Mutations of a minibinder against a LacI/GalR-like sensor domain

The target is the Transcriptional regulator LacI/GalR-like sensor domain-containing protein from Actinomycetes: MLAGRAAGIEIAERAPHDRPDAIFAANDLVAMGVLQALMMQGGDVRVPDDVSLIGYDDIDFASAAVVPLSSIRQPSALIGQTAVEILLEEAADATTPPRQVVFEPELVVRDSSRGLA

The starting binder has 93 residues: HDDDDESEEERERRREELRERMQEIAREVAREDPNADPDDVRVDVRLVGGNPILEVDYPGLSKPNQRRLFLARVRAFPRFRVGFPLSLIAFRR

The site centres on a target strand, D21 to A25, and the loop residues at either end. Binder strand 3 pairs with this stretch through backbone hydrogen bonds from S87, I89 and F91. On one side, binder helix 2 covers a largely nonpolar surface that includes target F24, I72, P105 and L107. On the other, binder strands 1 and 2 meet a target helix, where binder R46 and E55 form salt bridges with target E10 and R14, respectively. All structures and outcomes here are computational predictions, assessed at the interface rather than measured. Mutations always refer to the binder, and each design is compared with the running best, initially the starting sequence.

Design 1, V74→L + I89→F, is predicted to impair binding. In helix 2, the longer leucine keeps target I72 and P105 but exchanges F24 for Y56. F89 retains the backbone bond to target F24, which needs no particular side chain. The binder shifts and its Q66 loses a hydrogen bond to target D21, so the added bulk may fit poorly at one position or both.

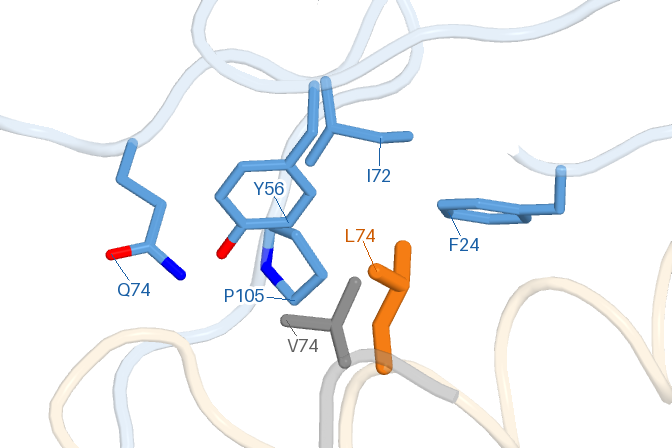
V74→L near target F24, Y56, I72 and P105, with the old side chain gray, the new one orange and target residues blue. Each close-up shows one of several predicted models, with close polar atoms joined by dashes; the discussion ignores those that don't recur across predictions.

Design 2 combines E55→M + Q66→R + R75→K, and predicted affinity holds about level. Methionine gives up the salt bridge to target R14 and lies against I11 and P20 instead. R66 stays on target L116 without bonding to D21, and K75 drops a marginal contact with target E104. Nonpolar packing may offset the lost polar bonds, although the binder adopts a different pose, which clouds the comparison.

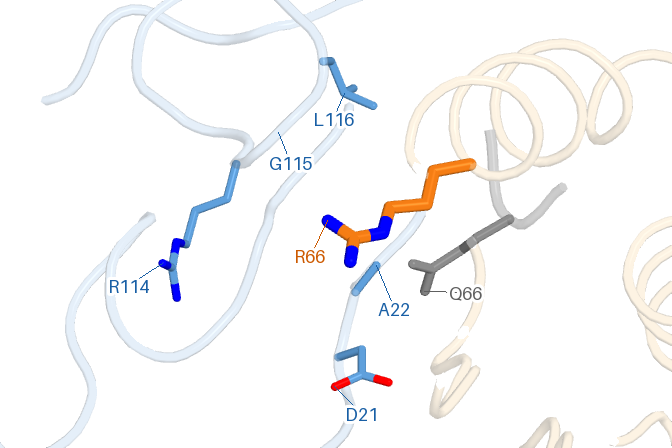
Q66→R with target D21, A22, R114, G115 and L116.

With F80→A + L88→V, design 3 leaves predicted binding essentially unchanged. Removing the loop phenylalanine ends its contact with target A26, while the valine in strand 3 keeps target I23 and trades A25 for A7. The F80 ring thus seems dispensable, and position 88 appears to accept either aliphatic residue.

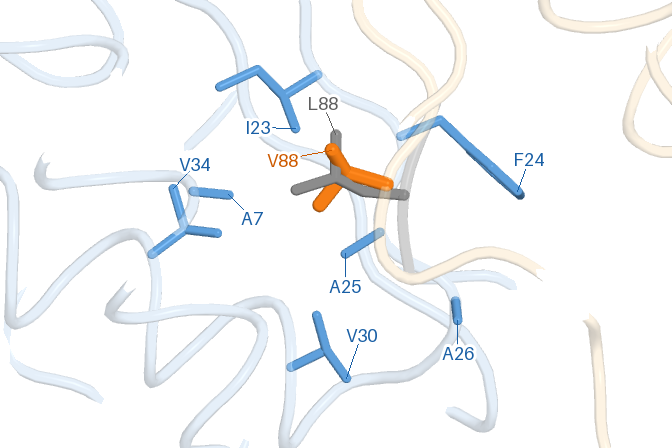
L88→V among target A7, I23, A25, V30 and V34.

Design 4, R79→F + F91→I + R93→T, also has little effect on predicted affinity. R79 only grazed target Y56, and phenylalanine finds no lasting partner. I91 preserves the backbone pairing with target D21 and A22 while its side chain moves from A22 to F24. T93 hydrogen bonds to target D21, where arginine merely rested against it. Binder Q66 loses its own bond to D21, however, and gains and losses plausibly cancel.

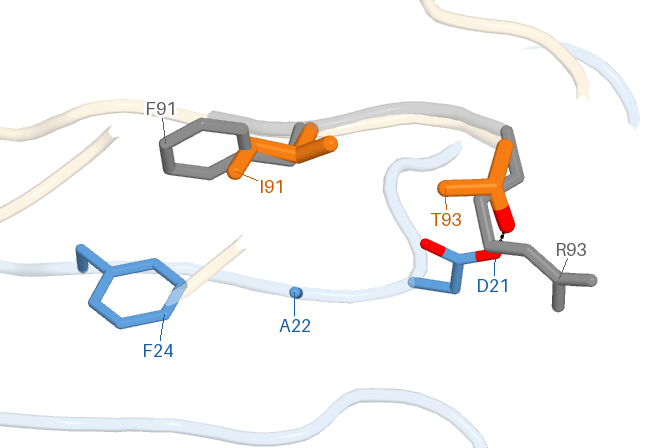
F91→I and R93→T beside target D21, A22 and F24.

Predicted affinity falls in design 5, R46→K + F91→W + R92→Y. Lysine reproduces the salt bridge to target E10, and tryptophan keeps the strand pairing while adding contact with F24. Tyrosine replaces an unfavorable approach to positively charged target R14 with a hydrogen bond, but loses the bond to the D18 backbone. Binder Q66 and F70 also let go of target D21 and A22, respectively, perhaps crowded by the large indole.

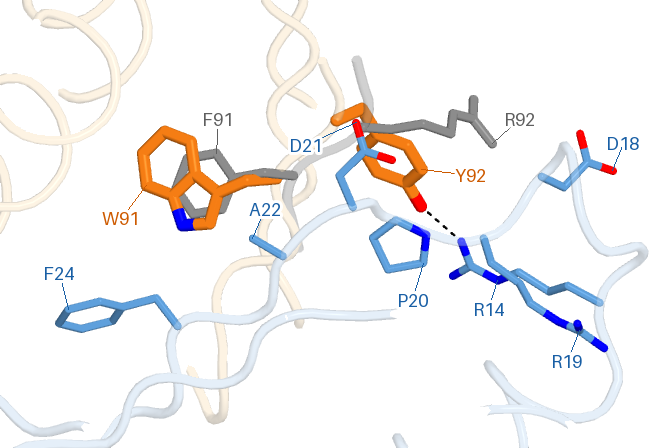
R92→Y and F91→W along target R14 and D18 to A22.

Design 6, L71→F + V74→T + R93→V, is predicted to diminish binding. F71 extends from target L107 to I72 and P105, but T74 exchanges all of valine's nonpolar packing for a hydrogen bond to target Y56. V93 bonds to target D21 only through its backbone. Binder Q66 loses its contacts, and binder E55 comes near the like-charged target E10. Any of these changes could outweigh the broader reach of the new ring.

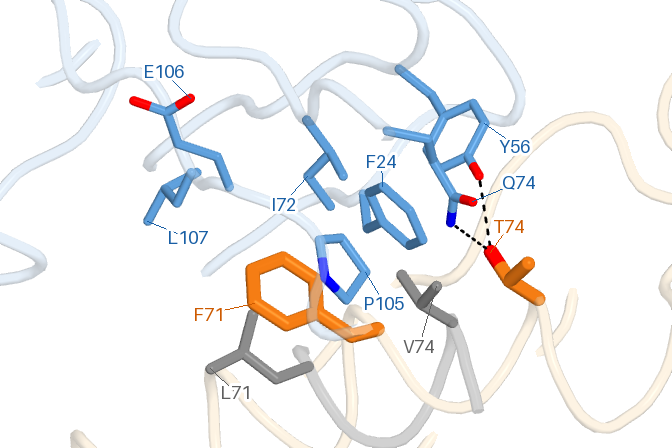
V74→T and L71→F facing target F24, Y56, I72, P105 and L107.

For design 7, V48→N + R79→S, predicted affinity drops. In strand 1, valine lay against target A6 and E10, whereas asparagine bonds to the A6 backbone and leaves E10. Serine removes the faint contact with target Y56. Since position 79 was already peripheral, the likelier cost is placing a polar amide, which must shed water, where a nonpolar group sat against the target helix.

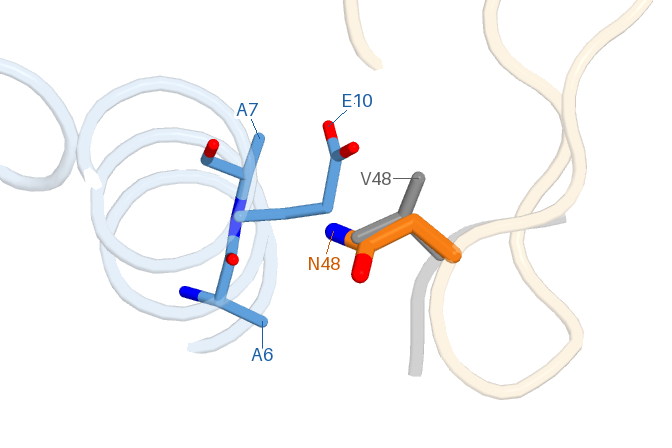
V48→N against target A6, A7 and E10.

Design 8, Q66→K + F91→M + R92→L, is predicted to bind about as well as the running best. The pose is different, though. K66 keeps target L116 but not D21, M91 lacks the strand pairing, and L92 leaves target D18 to P20 and only brushes L87. The contacts do not explain the level outcome, and they say little about these residues in the original pose.

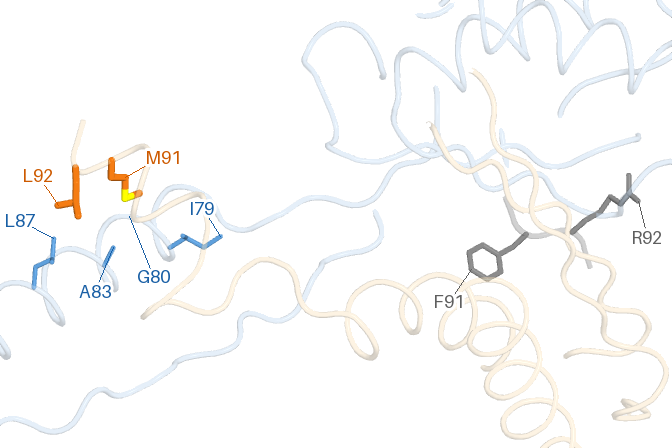
R92→L and F91→M near target I79, G80, A83 and L87, with the old binder laid onto the new pose.

Design 9, R73→V + F91→M + R93→S, is predicted to improve binding. Valine withdraws from target F24, and binder F77 now packs against F24 and A26, possibly using room left by the arginine. M91 keeps the backbone bonds to target D21 and A22, and S93 engages D21 through both backbone and side chain, a good match between a small hydroxyl and an aspartate. Binder Q66 loses its contacts. No mutation can be credited alone, and all three carry forward in the new running best.

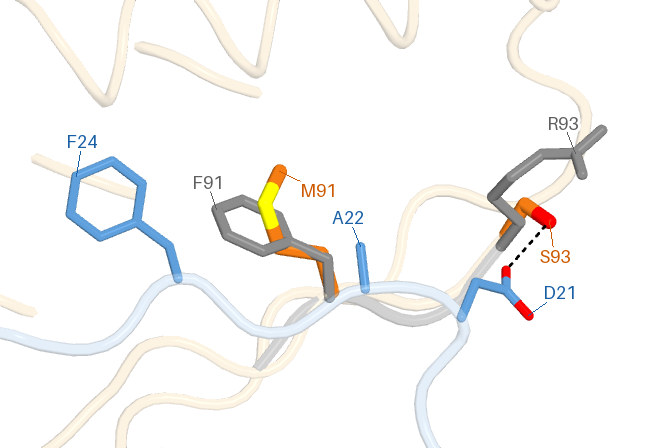
F91→M and R93→S next to target D21, A22 and F24.

In design 10, R67→I + M91→F + S93→R, predicted affinity falls sharply. R67 in helix 2 had been bonding to the backbone of target L116, which an isoleucine side chain cannot do. F91 adds packing on target A22 and F24, and R93 replaces serine's hydrogen bonds with a salt bridge to D21. Yet the binder shifts, its V74 and F77 both leave target F24, and F77 leaves A26 as well. The salt bridge appears to be poor compensation for an unsettled helix.

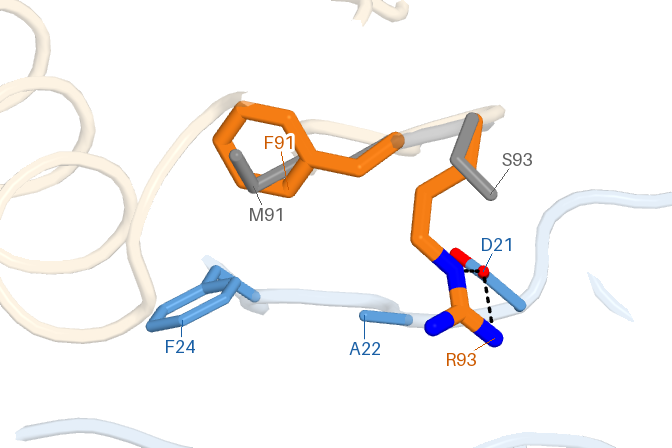
M91→F and S93→R beside target D21, A22 and F24.

Design 11, R67→L + F77→Y + R92→E, is predicted to impair binding. Leucine touches target L116 without the hydrogen bond, and tyrosine moves from target F24 and A26 to Y56 and I72. Glutamate might seem a natural partner for target R14, but it makes no stable contact, and the arginine's bond to the D18 backbone is gone. The pose changes too, so the cost cannot be placed on one position.

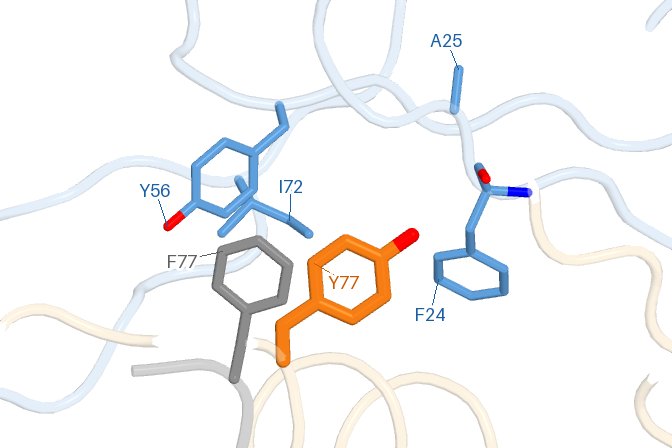
F77→Y near target F24, A25, Y56 and I72, with the old binder laid onto the new pose.

Design 12, F77→H + M91→F, makes no clear difference to predicted binding. Histidine contacts target Y56 in place of F24 and A26, F91 packs on target A22, and binder F70 gains target I72 and L107. Phenylalanine at 91 is therefore tolerable in this setting, which suggests it was not solely responsible for the fall in design 10.

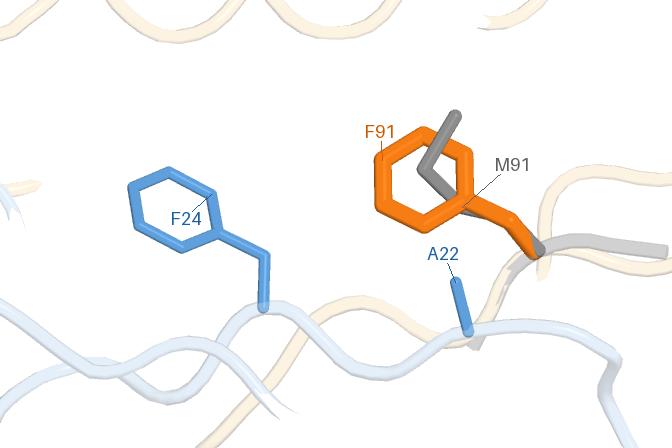
M91→F with target A22 and F24.

F77→L + A90→R, design 13, is predicted to diminish binding greatly. Leucine does not keep the ring's contacts with target F24 and A26. Alanine sat against target P20, which the much larger arginine hardly touches. The pose shifts and neighboring binder R92 loses its bond to the target D18 backbone. A long cation may fit badly so near target R14, though the lost ring could also contribute.

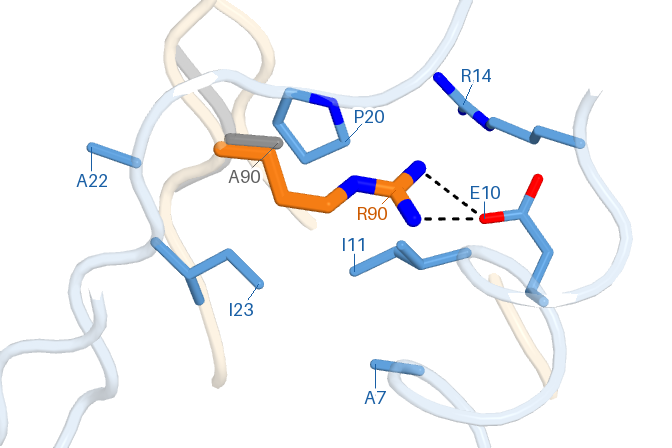
A90→R facing target E10, I11, R14, P20 and I23.

Design 14, E55→D + V74→K, is predicted to boost binding. The shorter aspartate retains the salt bridge to target R14. Lysine gives up target F24 and I72, but its long chain lies on Y56 and it donates a hydrogen bond to the A26 backbone, a pairing that neither leucine nor threonine achieved. As the binder shifts, its F77 leaves the target's F24 and A26, Q66 settles on F24, and R67 on I72 and L107. Binder R92 also moves clear of target R14. The gain may come from this broader repacking, and both mutations pass into the running best.

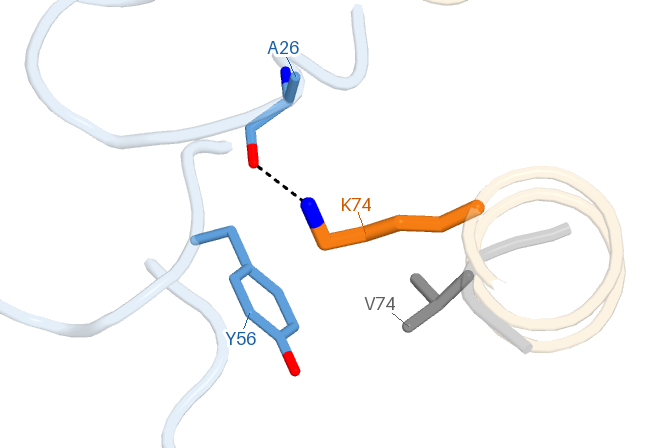
V74→K beside target A26 and Y56, with the old binder laid onto the new pose.

Predicted affinity falls steeply with design 15, N65→D + R67→V + L86→A. Position 65 has no stable target contact before or after, and alanine removes only a slight touch on target A26. Valine keeps target L107 but loses I72. The pose shifts, separating binder N51 from target A3 and binder M91 from F24. Shortening residue 67 is a plausible cause, although the added charge or the smaller loop residue may act indirectly.

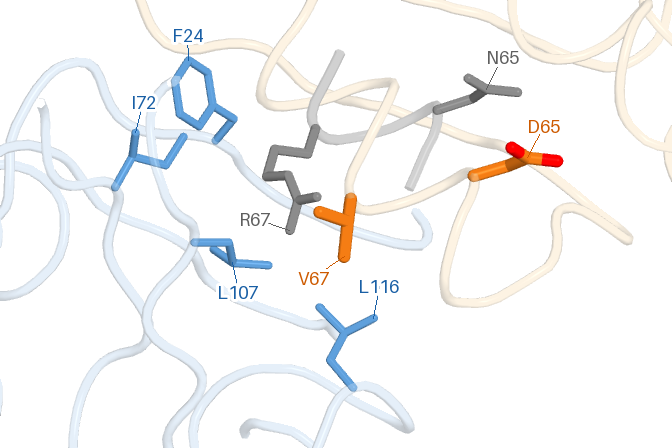
R67→V and N65→D, shown with target F24, I72, L107 and L116.

Design 16, R67→Y + F70→A + K74→A, is predicted to impair binding. Tyrosine leaves target I72 but packs on I54, L107 and S113 and hydrogen bonds to S113. However, F70 had spanned target F24, A25, A26, Y56 and I72, and alanine retains only F24. A74 touches target I72 and P105 but loses Y56 and the bond to A26. The tyrosine's new contacts apparently cannot make up for hollowing out the middle of the helix face.

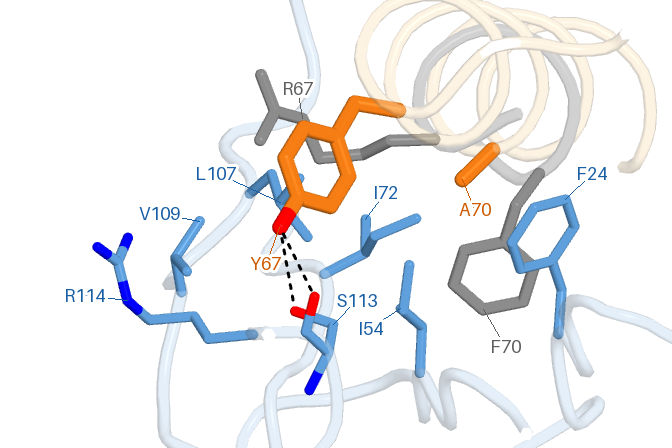
R67→Y and F70→A near target F24, I54, I72, L107 and S113, with the old binder laid onto the new pose.

The overall best is design 14, which carries E55→D + R73→V + V74→K + F91→M + R93→S. It is predicted to bind far better than the starting binder, and its interface is modelled with confidence. Its sequence is: HDDDDESEEERERRREELRERMQEIAREVAREDPNADPDDVRVDVRLVGGNPILDVDYPGLSKPNQRRLFLAVKRAFPRFRVGFPLSLIAMRS

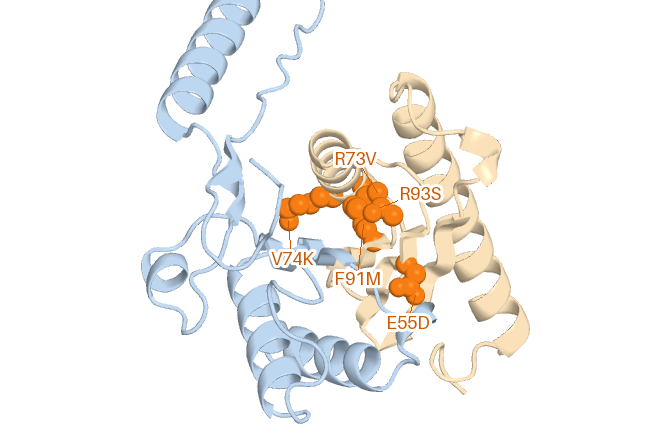
The final complex, with the target pale blue, the binder pale orange and side chains that differ from the start as orange spheres.

The predictions favor a binder whose residues 87 to 93 run along target D21 to A26, held by backbone bonds. This strand suits an aliphatic residue at 88, a small one at 90 against target P20, a moderately sized hydrophobe at 91, and a small hydroxyl at 93 for target D21. In helix 2 they favor an aromatic F70 over target F24, Y56 and I72, with L71 beside it, a lysine at 74 reaching the target A26 backbone, and arginine at 67, whose every replacement came in a design with lower predicted affinity. Facing the target helix, the favored arrangement is a nonpolar residue at 48, a cation at 46 for target E10 and a carboxylate at 55 for target R14. Changes to avoid include a bulky cation at 90, tryptophan at 91, a polar amide at 48 and truncation of F70. Because every design changed several residues at once, these preferences are inferences, and a new hydrogen bond or salt bridge is best judged by what happens to the packing around it.